Scientist: The target is the DUF551 domain-containing protein from Dorea.
Target sequence: MDKTYAPIENKSQEKIKVESIDIVVTGPKEKPYYAIKYRKVGSNDDCIGYGSYTLEYVLEWKEQCFELIEQENNDFGKWIPCSERLPKDRQIVVADIECGIEDRMCIFAYFKIVDHMEHWINANTGFPVLANVVQWTPLPELYREEQ
Starting binder, an antibody Fv numbered sequentially along each chain: VH: EVKLHQSGAELVNPGASVKISCKAPGYSSDDIFIEWVKQRPGHGLEWIGEINTELGLTNYNEKFKDKATFTADTSSNTAYMQLSSLTSDDSAVYYCAKFLFHYWGQGTTVTVSS VL: DIELTQSPSSMYASLGERVTITCKASQDFSYYINWFQQKPGKSPKTLIYHTNKLLDGVPSRFSGSGSGQDYSLIISSLEFEDMGIYYCLQLQEGPYTFGGGTKLELK

The two are predicted to dock like this:
């Protein structure tokens, strides 16, 4: 590939907002080449940015020119099967439970590991969910003013 | 092997109260749910209720709602059950257990003198 | 309240024998059942949680199964230390309730 991104000349420019960013290493062990691989917010395609044989230059360029927008894992409105992924420790979610033979309902719950055992806890009662939790969806993040 | 340590045996008069302690030995940040159980010969095992020690929330078996009171001291990792207005029917071995009965205390014998 | 009926109430078995203890719930629901053992003068020791999951440190000769109203504890090959009383416990619906126990004695 002959395409090479030139460094950003003006450091006062707004940083490129990305969903992911990594430094990839190519070439032989004795002469590694470092390059930035990133995905812009909202893009399905990865891009290759600035590269150098000098890692410090790549790290400096990465810090000055990119802003990692941490995906909040905001899948709000999207059901996530427990077999695929569990929520973060103590994250309050809406859980879809089997509360009897073929009966389903939604509750607020959070997930916790207690003494090597995984437990769903009913967020309203504070006690374990004793029904099978099938799937869950995250709550939206609350707005908070920075003071 | 014993994950919970309970206070010692009690011999008490009718009408008195008793307070049983239940503590995880050593270092444990995971002792959130404590269950309490009564065992008498001829009456089997009876669930008294439970406490979430992190939130201070309680859930009592209706049968024991006026008999038992649960408290906890999170700084010492200790849960308590107070039994009030003791009668001979309250003579039993009382257990605490954690994590939905995965681990049990050694038991506390309460004897109400007749 | 959910009533749990254990069978048998007592039994004799020989070393190496396969032992099955049953627990029948009063309603036609799927329940999470714990099984525990209590030896004379000792506190209970949980063997099985969530119907069929073996607690750490419990010998693999113990297993649990069941669904709906019918649950079983199985000891594949009885050993001397397995004598005692076995109880089931339902955790699906408050108040939590216990079976009446099954006393297992060596023949």
């Amino acid at each position: 590939m002959d395409k090479t991104y030139a460094p950003i000349e003006n450091k006062s420019q707004e940083k490129i907002k990305v969903e992911s960013i990594d430094i990839v290493v190519t070439g032989p062990k004795e002469k590694p080449y470092y390059a930035i691989k990133y995905r812009k917010v909202g893009s399905n395609d990865d891009c290759i940015g600035y590269g150098s044989y000098t890692l410090e230059y790549v790290l400096e360029w990465k810090e000055q020119c990119f802003e990692l927008i941490e995906q909040e894992n905001n899948d709000f409105g999207k059901w996530i099967p427990c077999s695929e992924r569990l929520p973060k420790d103590r994250q309050i979610v809406v859980a879809d439970i089997e509360c009897g033979i073929e009966d389903r309902m939604c509750i607020f719950a959070y997930f916790k590991i207690v003494d090597h055992m995984e437990h769903w806890i009913n967020a309203n009662t504070g006690f374990p969910v004793l029904a099978n939790v099938v799937q869950w969806t995250p709550l939206p993040e609350l707005y908070r003013e920075e003071q | 092997e014993v994950k919970l340590h309970q206070s010692g045996a009690e011999l008490v008069n009718p009408g008195a109260s008793v307070k049983i302690s239940c503590k995880a030995p050593g270092y444990s940040s995971d002792d959130i749910f404590i269950e309490w159980v009564k065992q008498r010969p001829g009456h089997g095992l009876e669930w008294i209720g439970e406490i979430n020690t992190e939130l201070g929330l309680t859930n009592y078996n209706e049968k024991f709602k006026d008999k038992a009171t649960f408290t906890a001291d999170t700084s010492s990792n200790t849960a308590y059950m107070q039994l009030s207005s003791l009668t001979s029917d309250d003579s039993a071995v009382y257990y605490c257990a954690k994590f939905l009965f995965h681990y049990w205390g050694q038991g506390t014998t309460v004897t109400v003198s007749s | 309240d959910i009533e749990l009926t254990q069978s048998p109430s007592s039994m004799y078995a020989s070393l190496g024998e396969r032992v099955t203890i049953t627990c029948k719930a009063s309603q036609d629901f799927s329940y999470y059942i714990n099984w525990f053992q209590q030896k004379p003068g000792k506190s209970p020791k949980t063997l099985i949680y969530h119907t069929n999951k073996l607690l750490d440190g419990v010998p693999s000769r113990f297993s649990g199964s069941g669904s709906g109203q019918d649950y079983s504890l199985i000891i594949s090959s009885l050993e001397f230390e397995d004598m005692g009383i076995y109880y089931c416990l339902q955790l699906q619906e408050g108040p939590y309730t216990f079976g009446g126990g099954t006393k297992l004695e060596l023949k």
Structures and outcomes here are all computed, with binding judged from modelled complexes and how their interfaces score, and nothing is measured. The first mutant carries two VL replacements, Y49W in the framework and D56Y in CDR-L2. What do they do?

Colleague: The template has no reliable predicted placement on the target, so what Tyr49 and Asp56 touch is unknown. The pair is predicted to be harmful, and the template stays. The mutant has no trustworthy pose either, so contacts can't explain the result.

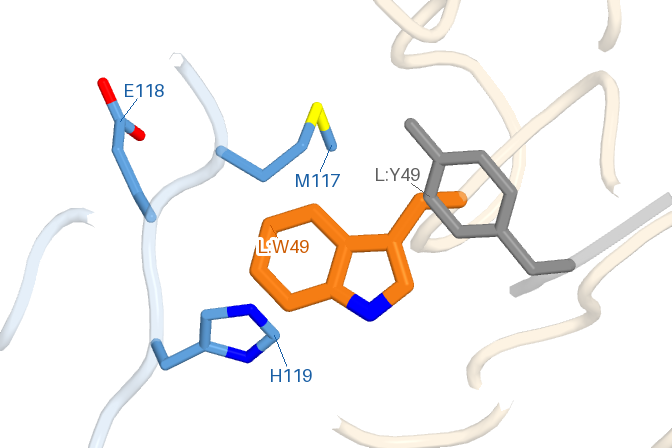
Close-up of VL Y49W, with the old side chain gray, the new one orange and target residues Met117, Glu118 and His119 blue. Only one of the repeated predictions is pictured each time, with dashes for its possible hydrogen bonds; only those that persist from model to model count as bonds in the text.

Scientist: Next, from the same template: VH I32Y in CDR-H1, VH L57R in CDR-H2 and VL Y32R in CDR-L1.

Colleague: Again, the old residues' contacts can't be read. This mutant is inferior by the score, so the template is unchanged. With no dependable pose after the replacements, blaming any one of the three would be guesswork.

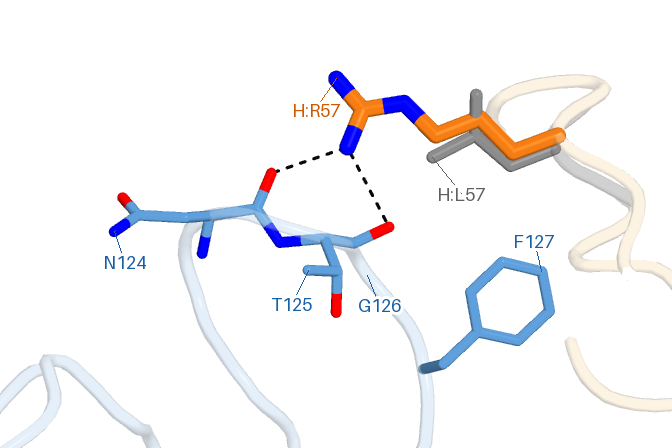
Close-up of VH L57R near target residues Asn124, Thr125, Gly126 and Phe127, with the old binder laid onto the new pose.

Scientist: Now VH F99N in CDR-H3, with VL Y32R again and VL Q92R in CDR-L3.

Colleague: The old contacts are still undefined, but the predicted effect is positive, and this mutant becomes the template. It also has a confident pose. VH Asn99 rests against the target's Val114 and hydrogen-bonds to Asp115. The side chain of VL Arg92 hydrogen-bonds to the backbone of Glu98 and Cys99 and lies against Ala131, while VL Arg32 only grazes His119, Val129 and Leu130. A likely reason is polarity: Asn can bond to an acidic residue where Phe can't. The three replacements came together, though, so none earns sole credit.

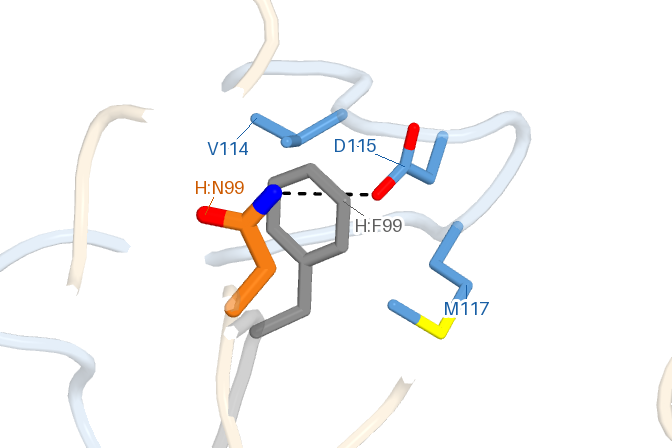
Close-up of VH F99N with target residues Val114, Asp115 and Met117.

Scientist: On that template, what about VH L57R, VH K98F in CDR-H3 and VL D28G in CDR-L1?

Colleague: Before the change, VH Leu57 sits against the target's Phe127, VH Lys98 forms a salt bridge with Asp115, and VL Asp28 touches Ile101. The mutant is superior by the score and is the new template. The side chain of Arg57 keeps Phe127 and adds a hydrogen bond to the backbone of Asn124. Phe98 still leans on Asp115 but without the salt bridge, and Gly28 touches nothing steadily. Elsewhere, VH Asp31 now pairs with Lys112. Arg57's extra bond may help, since Leu has no polar group to offer, but the trio isn't separated.

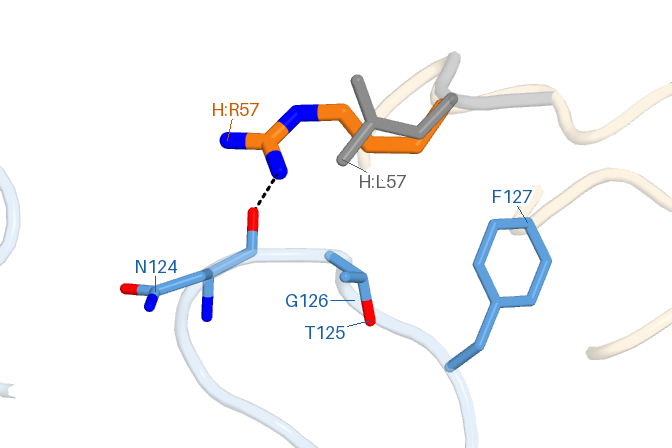
Close-up of VH L57R with target residues Asn124, Thr125, Gly126 and Phe127.

Scientist: Then VH I32Y with VL Y49W?

Colleague: VH Ile32 has no steady contact in the template, and VL Tyr49 lies on the target's Met117. The pair is predicted to be harmful, so the template holds. Tyr32 does reach Arg90 and Lys112, with hydrogen bonds to both, and Trp49 stays on Met117. But the Asp31 salt bridge with Lys112 disappears, as does Asn99's bond to the backbone of Val114. Those losses may outweigh the gains.

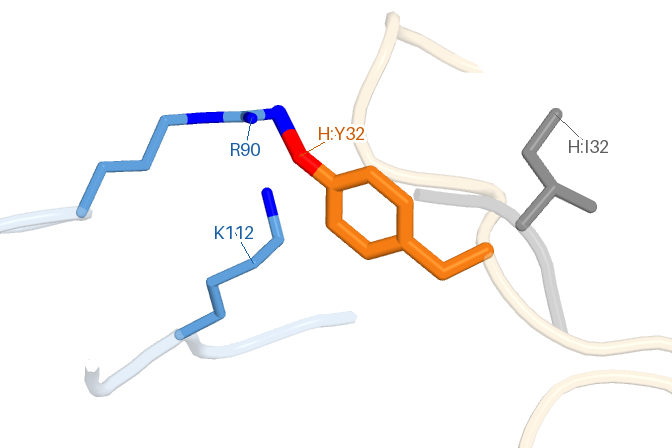
Close-up of VH I32Y with target residues Arg90 and Lys112, with the old binder laid onto the new pose.

Scientist: And VH I32Y with VL D56Y instead?

Colleague: Neither old residue has a steady contact. The predicted effect is negative, and the template remains. Tyr32 scarcely meets the target's Lys112 this time, and Tyr56 finds no steady partner. VH Leu100 also comes off His119, and Asn99 again loses its bond at Val114. The added aromatic surface seems to gain little here.

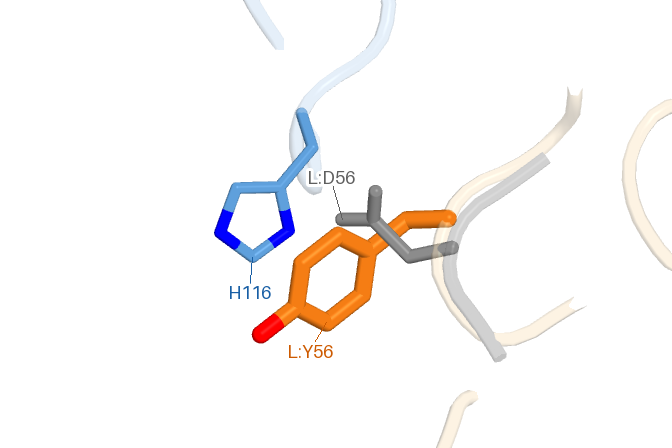
Close-up of VL D56Y with target residue His116, with the old binder laid onto the new pose.

Scientist: What if all three are combined: VH I32Y, VL Y49W and VL D56Y?

Colleague: Of the old residues, only VL Tyr49 has a steady contact, on the target's Met117. This mutant is inferior by the score too, and the template is kept. Trp49 holds Met117, Tyr32 just brushes Val114, and Tyr56 stays idle. Asn99's bond to the backbone of Val114 and Leu100's contact with Leu130 both go, which could account for the drop.

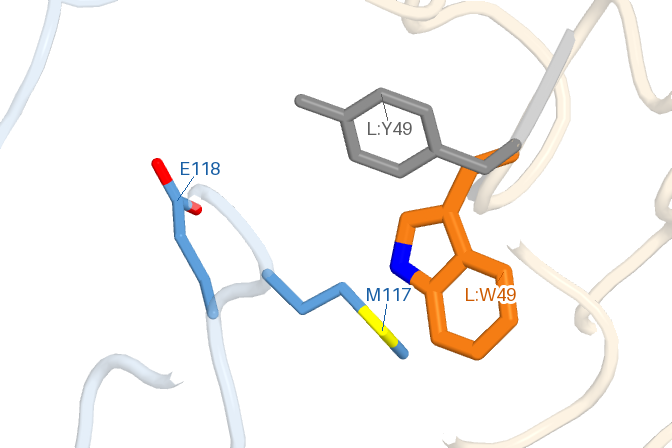
Close-up of VL Y49W with target residues Met117 and Glu118, with the old binder laid onto the new pose.

Scientist: Next, three in VH: S29R in CDR-H1, plus N99I and L100V in CDR-H3.

Colleague: Ser29 lightly touches the target's Lys112 and Val114. Asn99 bonds to His119 and to the backbone of Val114, and Leu100 covers His119, Pro128 and Leu130. Together the replacements are predicted to be harmful, so the template stands. Arg29 loses steady contact, and Val100 keeps only Pro128. Ile99 lies against Val114, Met117 and His119 but can't hydrogen-bond through its side chain, a plausible cost at this spot.

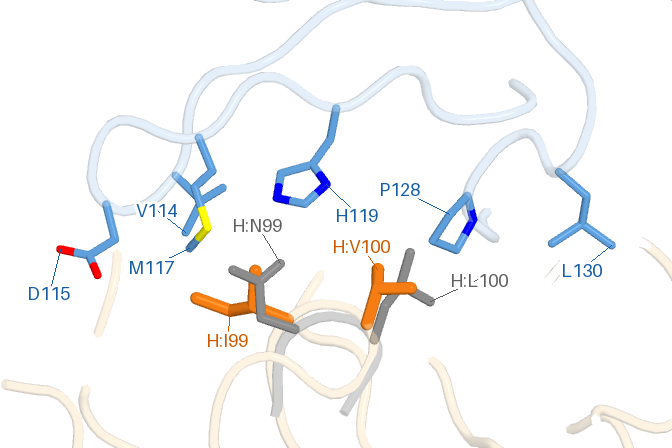
Close-up of VH N99I and L100V with target residues Val114, Asp115, Met117, His119, Pro128 and Leu130.

Scientist: And in VL, F29Y in CDR-L1 with Y49W?

Colleague: Phe29 nestles against the target's Gly100 and Ile101, and Tyr49 against Met117. The score puts this mutant below the template, which doesn't change. Trp49 retains Met117, but Tyr29 has no steady contact, and both Asn99 hydrogen bonds vanish. The more polar Tyr may suit the greasy Ile101 less well than Phe does.

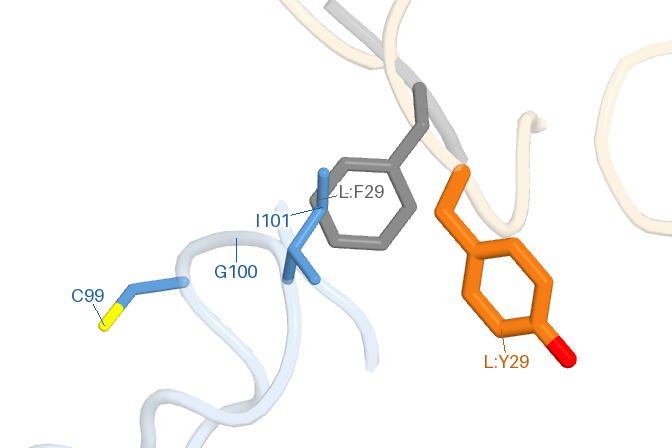
Close-up of VL F29Y with target residues Cys99, Gly100 and Ile101.

Scientist: Now three more in VH: S29Q and D31Q in CDR-H1, and E50D in CDR-H2.

Colleague: Ser29 brushes the target's Lys112 and Val114. Asp31 does more, with a salt bridge to Lys112, a hydrogen bond to Tyr110 and contact with Ile121. Glu50 lies on Phe127. The predicted effect is strongly negative, the template survives, and the confident pose is gone. Neutral Gln31 can't form a salt bridge with Lys112, which is one probable cause, though the set doesn't isolate it.

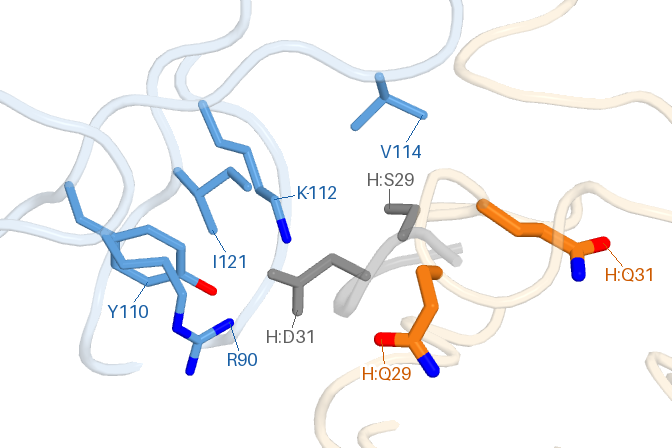
Close-up of VH S29Q and D31Q with target residues Arg90, Tyr110, Lys112, Val114 and Ile121, the mutant laid onto the earlier design's pose.

Scientist: What about VH I51L in CDR-H2 with H102M and Y103N in CDR-H3?

Colleague: Ile51 grazes the target's Phe127, His102 sits on Met117, and Tyr103 lightly meets Asp115. The mutant is inferior by the score, and the template carries on. All three new residues touch the same partners as before, so their own contacts don't explain the result. The damage shows nearby, where Asn99 loses both hydrogen bonds and Leu100 loses Leu130.

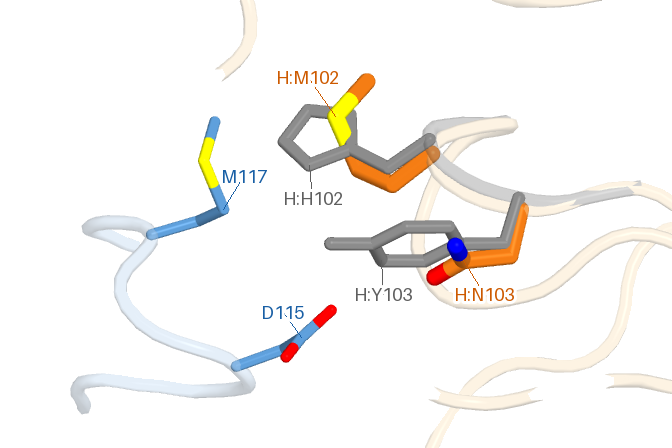
Close-up of VH H102M and Y103N with target residues Asp115 and Met117, with the old binder laid onto the new pose.

Scientist: Then VH F98K, VH H102S and VL Y49W?

Colleague: Phe98 leans on the target's Asp115, while His102 and Tyr49 both contact Met117. This combination is predicted to be helpful and becomes the template. Lys98 restores the salt bridge with Asp115, Ser102 barely meets Met117, and Trp49 covers Met117 and His119. There is a price: Asp31 gives up Lys112 and ends up near the like-charged Asp115. Opposite charges at position 98 are a reasonable explanation, but K98F also arrived in an improved mutant, so the case isn't clean.

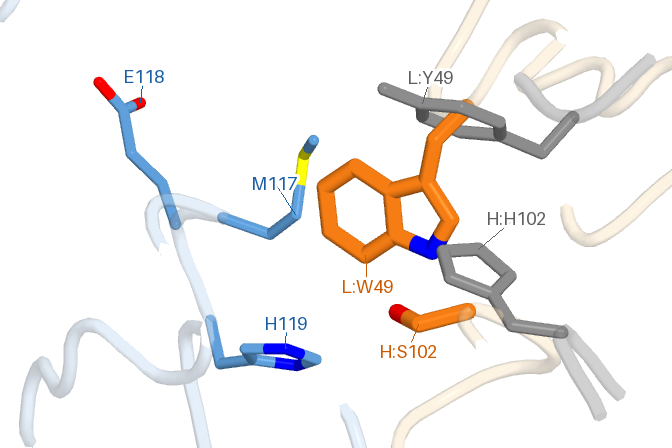
Close-up of VL Y49W and VH H102S with target residues Met117, Glu118 and His119.

Scientist: On that template, VH I32Y with VL G28D and VL L55M in CDR-L2?

Colleague: Ile32 now packs among the target's Lys112, Val114, His119 and Ile121. Gly28 touches nothing steadily, and Leu55 sits on Met117. The predicted effect is negative, so the template is retained. Tyr32 gains a hydrogen bond to Arg90 but leaves His119 and Ile121, Asp28 only skims Ile101, and Met55 keeps Met117. The lost contacts around Tyr32 may matter, but the mixed changes give no firm explanation.

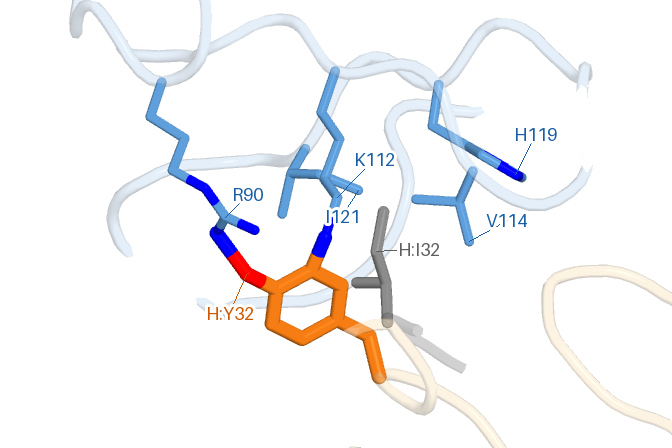
Close-up of VH I32Y with target residues Arg90, Lys112, Val114, His119 and Ile121.

Scientist: And VH I32Y with VH F33L, both in CDR-H1?

Colleague: Ile32 has the contacts just described, and Phe33 packs on the target's Ile121, Phe127 and Pro128. The pair is superior by the score and replaces the template. Tyr32 keeps all of Ile32's partners, adds Pro128 and hydrogen-bonds to His119. Leu33 holds Phe127 and Pro128 but drops Ile121. Tyr32 probably helps by combining aromatic surface with a polar group. Since I32Y sat in several harmful mutants, Leu33 may be part of the answer, but neither was tried alone on this template.

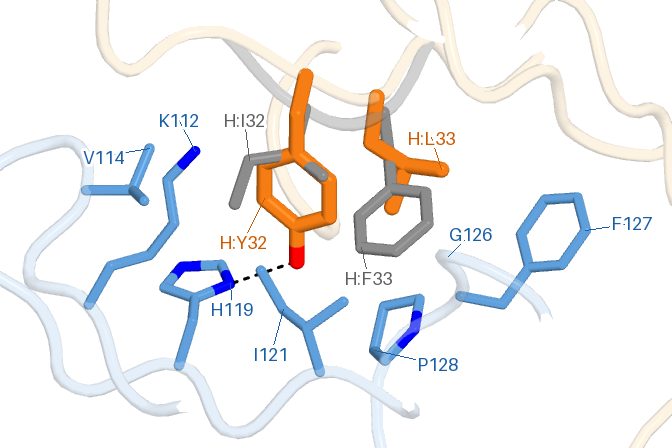
Close-up of VH I32Y and F33L with target residues Lys112, Val114, His119, Ile121, Gly126, Phe127 and Pro128, with the old binder laid onto the new pose.

Scientist: So which design finishes on top?

Colleague: This last one, predicted to be far better than the start and with a confident modelled interface.
Final binder: VH: EVKLHQSGAELVNPGASVKISCKAPGYSSDDYLIEWVKQRPGHGLEWIGEINTELGRTNYNEKFKDKATFTADTSSNTAYMQLSSLTSDDSAVYYCAKNLFSYWGQGTTVTVSS VL: DIELTQSPSSMYASLGERVTITCKASQGFSYRINWFQQKPGKSPKTLIWHTNKLLDGVPSRFSGSGSGQDYSLIISSLEFEDMGIYYCLQLREGPYTFGGGTKLELK

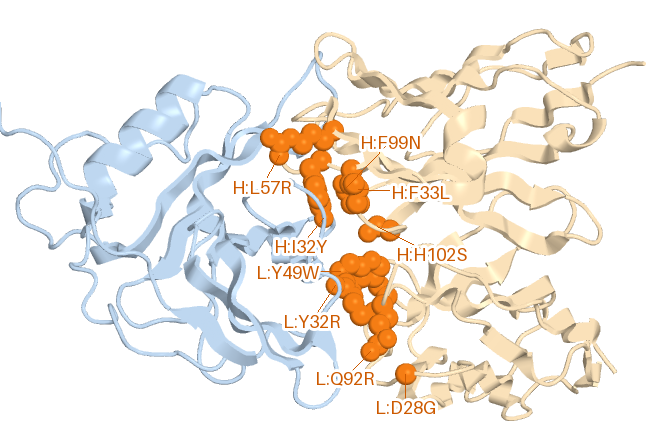
The whole final complex, target pale blue and binder pale orange, with the side chains that differ from the start as orange spheres.

Scientist: What does this target want from a binder?

Colleague: The predictions favor a VH-led interface with charges matched to the target. Acidic side chains suit Arg90 and Lys112, which VH Asp30 and Glu54 pair with in the final model. A basic one at VH 98 suits Asp115, although Phe98 was tolerated in one improved combination. VH 99 favors a small polar residue such as Asn, and the greasy Ile came with a loss.

Around Phe127 and Pro128, VH 33 takes a compact greasy residue, while Arg57 adds bonds to the loop backbone. VH 32 accepts Tyr, but apparently only in the right surroundings. On the VL side, Phe29 fits Gly100 and Ile101, and an aromatic at 49 covers Met117. Trp49 appears in both losing and winning mutants, so its own value is unsettled.

As for what to avoid, the predictions disfavor the set that neutralizes VH Asp31 and shortens Glu50, as well as every set with Tyr at VL 56. One flaw remains: Asp31 sits close to the like-charged Asp115. Most replacements were made in groups, so these are leanings, not rules.